The target was curlin from Roseobacteraceae.

Target sequence: MKFFLSTIAITALTAGTALAGNVSIVDQLGLGNAQGTFQGGDGNLSLTGQVGIANGSLTIQDGFGNTSGTAQIGVGNMSVTDQWGTGNVAGTLQVGTNGHYSETNQAGHGNVSLTVQSDAYTPAHP

Starting minibinder sequence: DRRYRETLNEEEAAEFVAELRADGSPDAEIIADGIEANMEMARRYAPDAPITHVNLDFVFPEADDQ

Predicted structure:
Amino acid sequence: MKFFLSTIAITALTAGTALAGNVSIVDQLGLGNAQGTFQGGDGNLSLTGQVGIANGSLTIQDGFGNTSGTAQIGVGNMSVTDQWGTGNVAGTLQVGTNGHYSETNQAGHGNVSLTVQSDAYTPAHP
Amino acid sequence: DRRYRETLNEEEAAEFVAELRADGSPDAEIIADGIEANMEMARRYAPDAPITHVNLDFVFPEADDQ
């Protein structure tokens, strides 16, 4: 598991320095995982990792230099990332079996949003 | 279900990663790795933008009476 997330990050860093156009890299492990990526413009990077059962991901990038990373581990997680503009960065991590839903919408320049959803980690004594 | 939602800035997110590493459970390590990877991605591809929105959304599955 640890190497899966680290591998995605390292690949993104390497691919981003050498590529023109739009880049989408998808890694799926398990059963019934699905993803869609739509990239308009130039220089957009999308990374998607899905491990488990019935995870769904949709990434839409329209503009220049937008970056999205999505990692879903578990069952029934759903993520939508929609980036419009230039230089926006969105990261999403969903961990669990209760079916998390995340939607990130960014418009403009240089917006950074990172989202973590979990049902497998309990913060220290609430 | 119970839901815990919080938005962290970069410094607060780094402190949360340290808490996750101290917990040491497999799920805590996965979340810590994910947060660090995403912050590194933001620093590389959006170096002029502050990291202001690290959103935590934790759901504690529990039967509710209502």

None of these binders was made or tested; all structures and binding effects are predictions.

## Round 1: positions 45 and 58

For binding to the target, changing the binder's Y to K at position 45 and F to I at position 58 was predicted to be detrimental. Neither design had a reliably modelled placement on curlin, so contacts offered no explanation. The starting design remained the current lead.

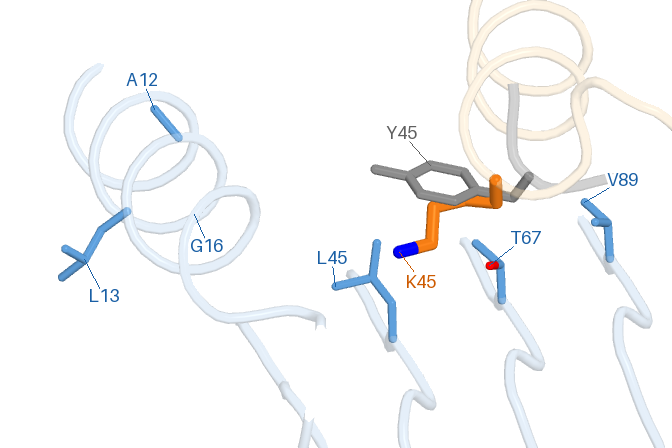
Y to K at binder position 45, with the old side chain gray, the new one orange, and target residues including A12, L45 and T67 blue. Each close-up shows one of several predicted models, with close polar atoms joined by dashes; the text counts only contacts that most of the models share.

## Round 2: positions 44 and 57

Against the current lead, R to L at position 44 with D to Q at position 57 gave worse predicted binding. Both substitutions removed a charge, but the binding mode remained unresolved.

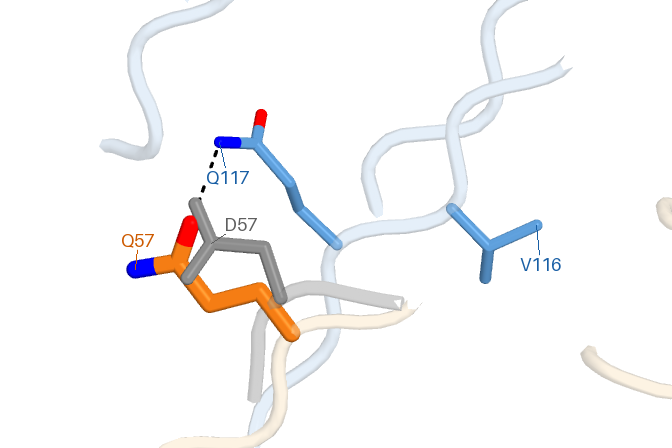
D to Q at position 57, with target V116 and Q117.

## Round 3: positions 30 and 58

I to A at position 30 with F to L at position 58 was a predicted loss for binding. Both hydrophobic side chains shrank, with no dependable contacts to interpret.

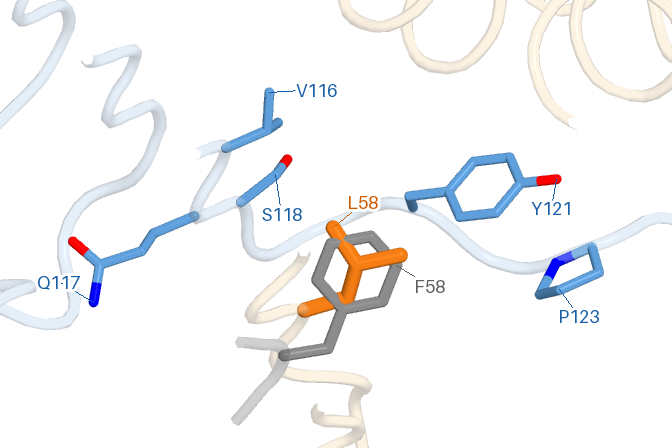
F to L at position 58, with target V116, Y121 and P123.

## Round 4: position 45

For binding to curlin, Y to N at position 45 was computed to be neutral. The ring apparently added little while the binder lacked a settled site.

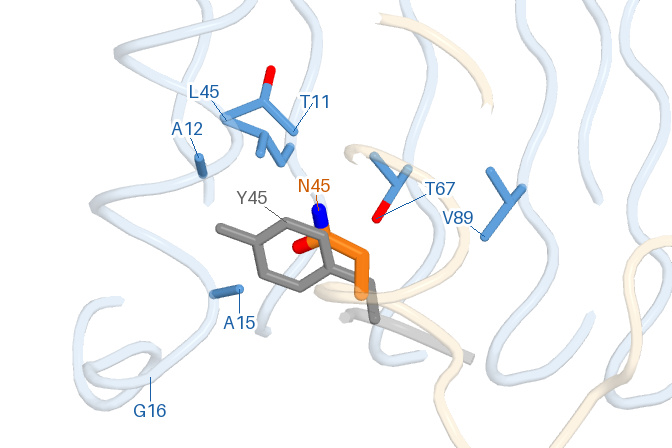
Y to N at position 45, with target A12, G16 and T67.

## Round 5: position 29

Compared with the current lead, E to L at position 29 was predicted to bind worse. Added hydrophobicity here on the binder's second helix left its placement uncertain.

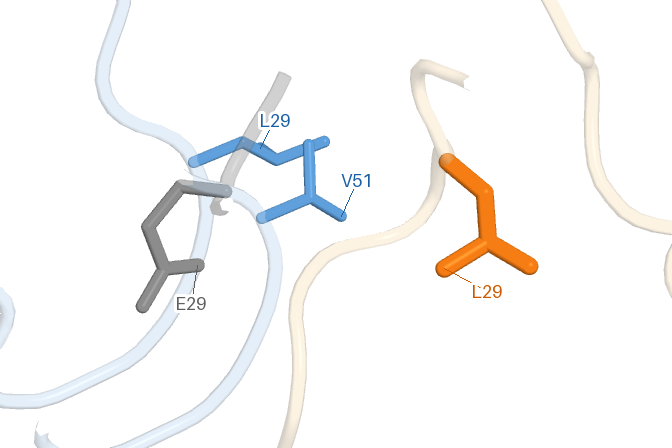
E to L at binder position 29, with target L29 and V51 and the old binder superimposed on the new pose.

## Round 6: positions 20, 28, 30 and 59

L to T at position 20, A to E at 28, I to S at 30 and V to A at 59 together were a modelled loss for binding. The set reduced hydrophobicity, but no trustworthy interface revealed a cause.

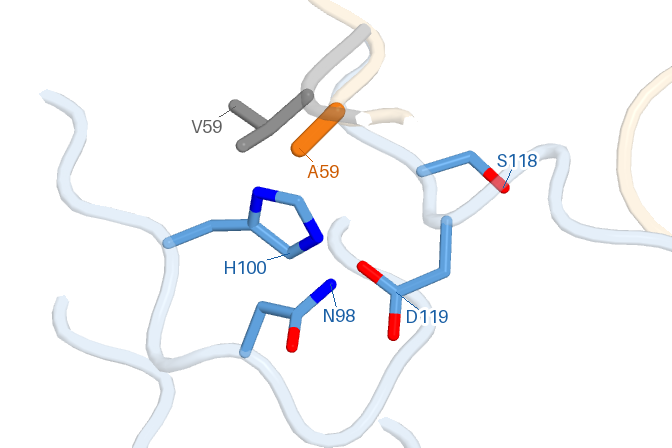
V to A at position 59, with target N98, H100 and S118.

## Round 7: position 38

For binding to the target, N to F at position 38 was predicted to be highly beneficial. A defined complex emerged, with the new ring reaching from the second helix to target G69, T70, G91, T92, L93 and L114. Glycines leave a sheet's backbone uncovered, and this shallow patch probably suited a large nonpolar group better than a small polar amide. The variant became the current lead.

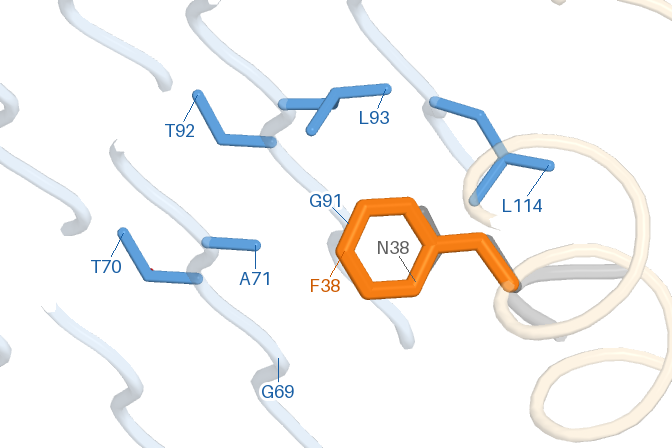
N to F at position 38, with target G69, G91, L93 and L114.

## Round 8: positions 52 and 53

Against the current lead, T to I at position 52 with H to P at position 53 gave far better predicted binding. In this binder loop, T52 had made no lasting contact, whereas I52 rested against target L114. P53 kept the histidine's backbone hydrogen bond to L114 and added packing against target V112. Elsewhere, binder E19 gained contact with target Y121 and A124, and binder I31 shifted from target Y121 to V95.

Proline may have stiffened the approach to the binder's second strand, although the substitutions were not separated. Both were carried forward.

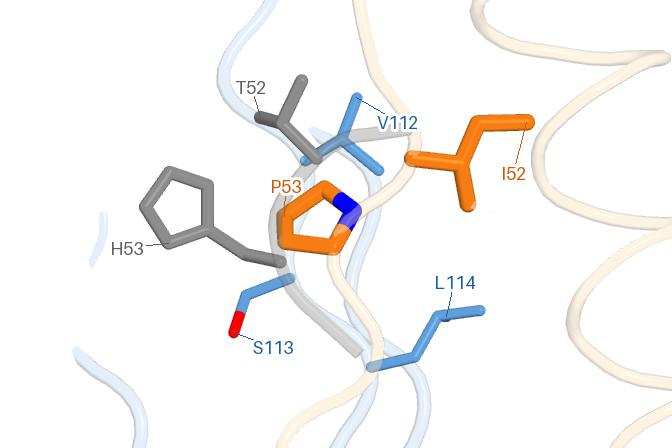
T to I at position 52 and H to P at 53, with target V112, S113 and L114.

## Round 9: position 42

A to P at position 42 was a computed loss for binding. Alanine had only grazed target V89, V112 and L114, and proline sat more firmly against both valines. However, proline cannot donate a helical backbone hydrogen bond, and strain in the second helix may have outweighed the closer fit.

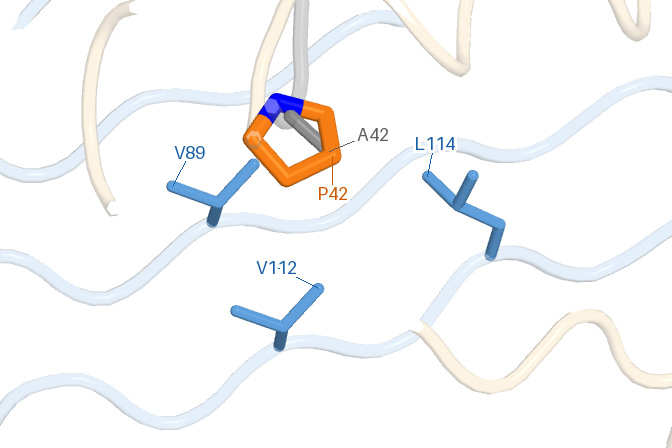
A to P at position 42, with target V89, V112 and L114.

## Round 10: position 16

For binding to curlin, F to K at position 16 was predicted to be strongly detrimental. Phenylalanine in the first helix had lain against target Y121, while lysine found no stable partner. Binder E19, I31 and I35 also lost packing against target Y121, V95 and V116, respectively, suggesting that the ring helped position both helices.

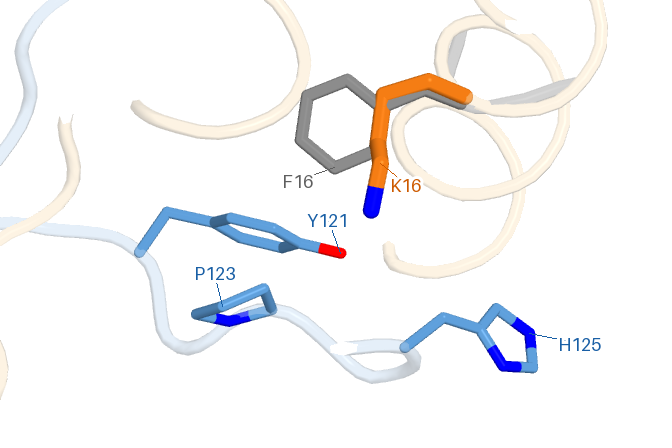
F to K at position 16, with target Y121, P123 and H125.

## Round 11: positions 39 and 59

Relative to the current lead, M to Y at position 39 with V to I at position 59 was expected to bind far worse. Methionine's light touch on target L114 disappeared. I59 kept the backbone hydrogen bond to target S118 and added one to A120, but binder E19 lost its hydrogen bonds to target Y121 and A124 and its packing against Y121. Those losses may have outweighed the longer strand pairing.

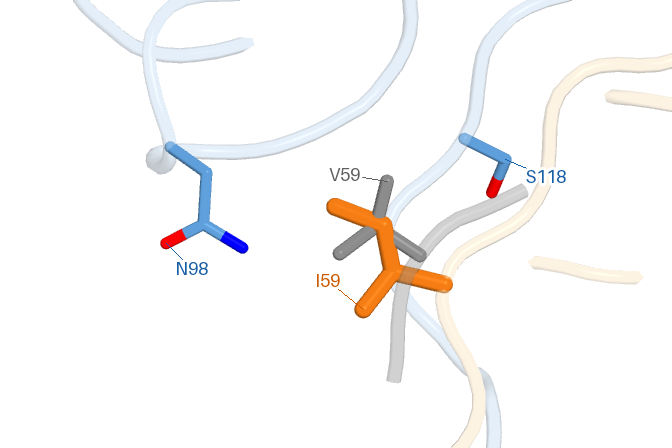
V to I at position 59, with target N98 and S118.

## Round 12: positions 6, 39, 55 and 63

E to R at position 6, M to L at 39, N to H at 55 and A to G at 63 together were a predicted gain for binding. L39 settled against target L114, which methionine had only brushed. H55 retained the hydrogen bond to target S113 and backbone pairing with L114 and V116, but lost asparagine's additional bond to the L114 backbone. Binder R6 made faint new contact with target P126, and position 63 stayed unengaged.

Snugger leucine packing was a plausible contributor, but was not isolated. All four substitutions entered the current lead.

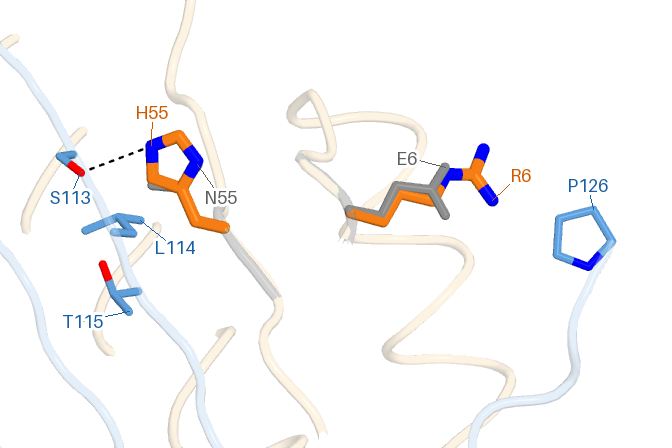
N to H at position 55 and E to R at 6, with target S113, L114 and P126.

## Round 13: position 35

For binding to the target, I to R at position 35 was modelled as severely detrimental. Isoleucine had covered target V116; with arginine, the binder could no longer be placed reliably. A long, charged side chain probably could not be accommodated against this nonpolar surface.

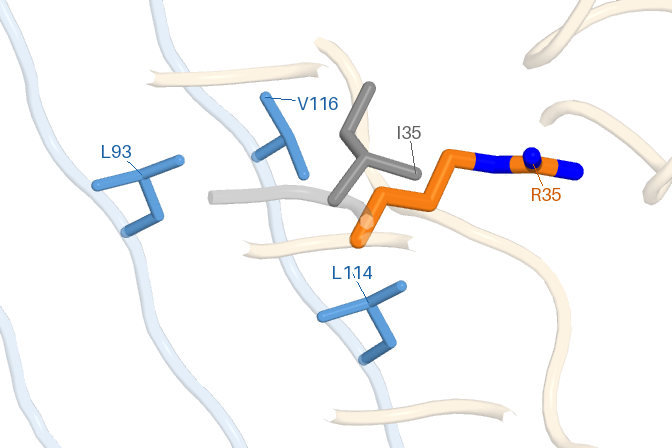
I to R at position 35, with target L93, L114 and V116.

## Round 14: positions 34 and 45

Against the current lead, G to V at position 34 with Y to Q at position 45 gave much worse predicted binding. Valine pressed on target L93, which glycine had scarcely reached. Binder Y45 had contacted target A12, G16, L45 and T67 and hydrogen-bonded to the A12 and G16 backbones; glutamine offered only a hydrogen bond to T67. Packing also shifted along both binder helices. Loss of the ring, crowding by valine, or both could have been responsible.

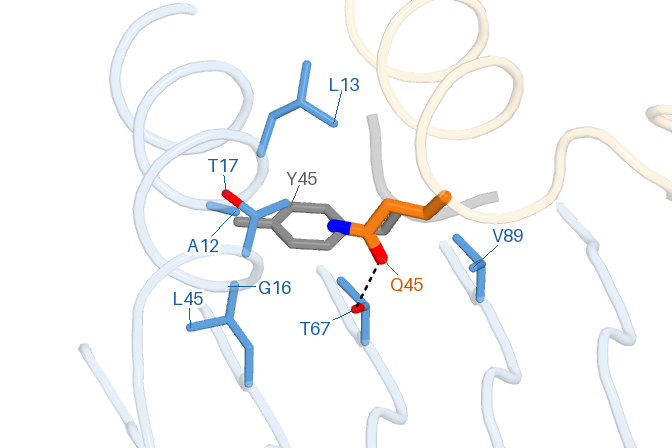
Y to Q at binder position 45, with target A12, G16, L45 and T67.

## Round 15: positions 1, 37, 38 and 56

D to G at position 1, A to V at 37, F to L at 38 and L to M at 56 together were predicted to be binding-neutral. Binder positions 1 and 37 made marginal contact at most, and M56 preserved packing against target V116. L38 covered less of the target but retained G91, T92 and L114, suggesting that aromaticity was dispensable here. The current lead was kept.

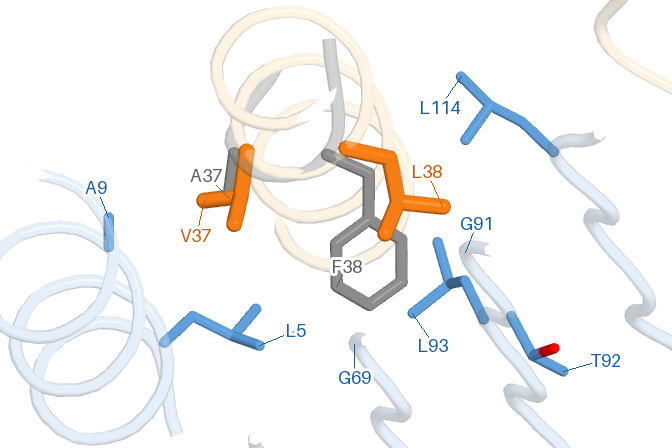
F to L at position 38 and A to V at 37, with target L5, G91 and L114.

## Round 16: positions 38, 39, 41 and 58

For binding to curlin, F to Y at position 38, L to A at 39, M to E at 41 and F to K at 58 were jointly computed to be highly detrimental. The defined complex was lost. Binder F38 and L39 had shared target L114, M41 had met target A12, T67 and G69, and F58 had spanned target V116, S118, Y121 and P123. Making these side chains smaller or more polar probably undermined the hydrophobic interface, though no single culprit could be identified.

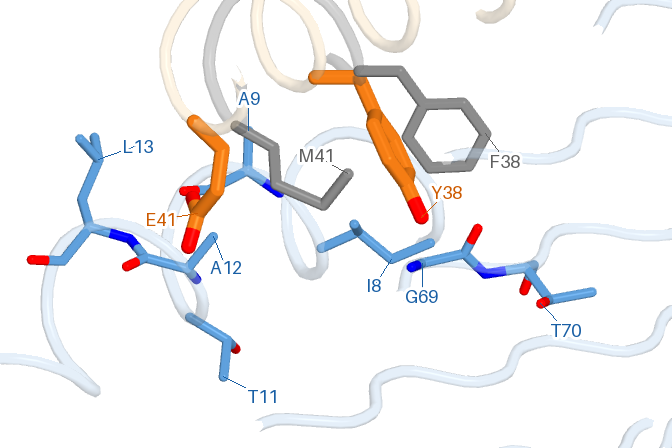
F to Y at position 38 and M to E at 41, superimposed on the earlier design's pose, with target A12, G69 and T70.

## Round 17: position 20

Compared with the current lead, L to V at position 20 was predicted to bind far worse. Both side chains touched target Y121, but binder F16 and E19 lost their hold on it, even as binder I31 gained contact. The shorter, β-branched valine, less suited to helices, may have distorted the cradle around that tyrosine.

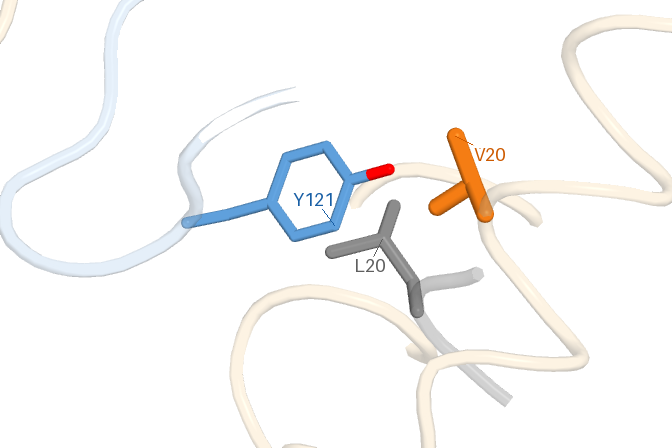
L to V at position 20, with target Y121.

## Round 18: positions 38 and 52

F to M at position 38 with I to T at position 52 was modelled as binding-neutral and was not adopted. Methionine kept target G91, T92, L93 and L114 but gave up G69 and T70. Threonine still reached target L114, although binder L39 no longer did. This tolerance hinted that proline had mattered more than isoleucine in round 8.

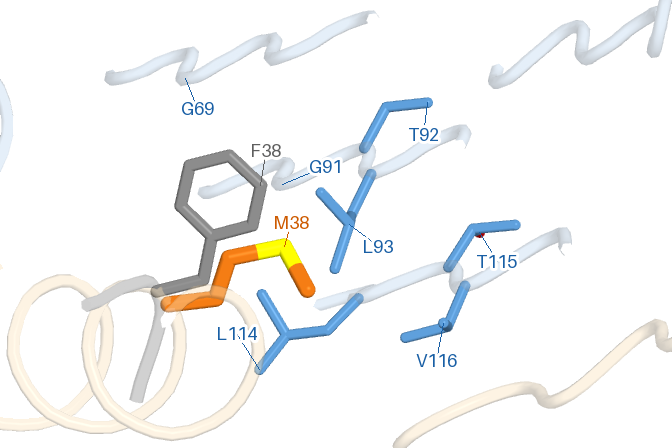
F to M at position 38, with target G91, L93 and L114.

## The best design

The lead from round 12 was best overall, with a confidently modelled interface and far better predicted binding than the start. Its new residues were R6, F38, L39, I52, P53, H55 and G63.

Final sequence: DRRYRRTLNEEEAAEFVAELRADGSPDAEIIADGIEAFLEMARRYAPDAPIIPVHLDFVFPEGDDQ

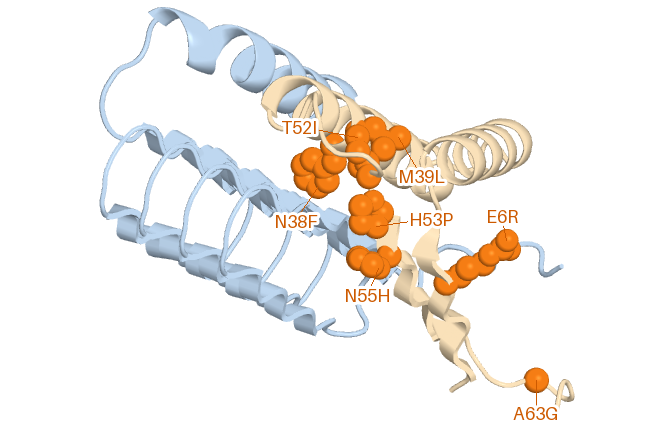
The final complex, with curlin pale blue, the binder pale orange and side chains differing from the start as orange spheres.

## What curlin asked of a binder

The predictions favored a large nonpolar side chain at binder position 38, over the target sheet around G91 and L114. Phenylalanine established that contact, and leucine and methionine were tolerated alongside other substitutions. Hydrophobic binder residues I35, L39 and M41 extended this face, while Y45 supplied a ring and hydrogen bonding.

The favored designs also paired their backbone, from P53 to V59, with target L114, V116 and S118. They enclosed target Y121 with the nonpolar F16, L20 and F58 and the hydrogen-bonding E19.

The predictions argued against positive charge at binder positions 16 and 35, valine at 20 and proline at 42. Combinations that shrank the hydrophobic face or made it more polar also fared poorly when they removed its ring at 45 or altered 38, 39, 41 and 58 together.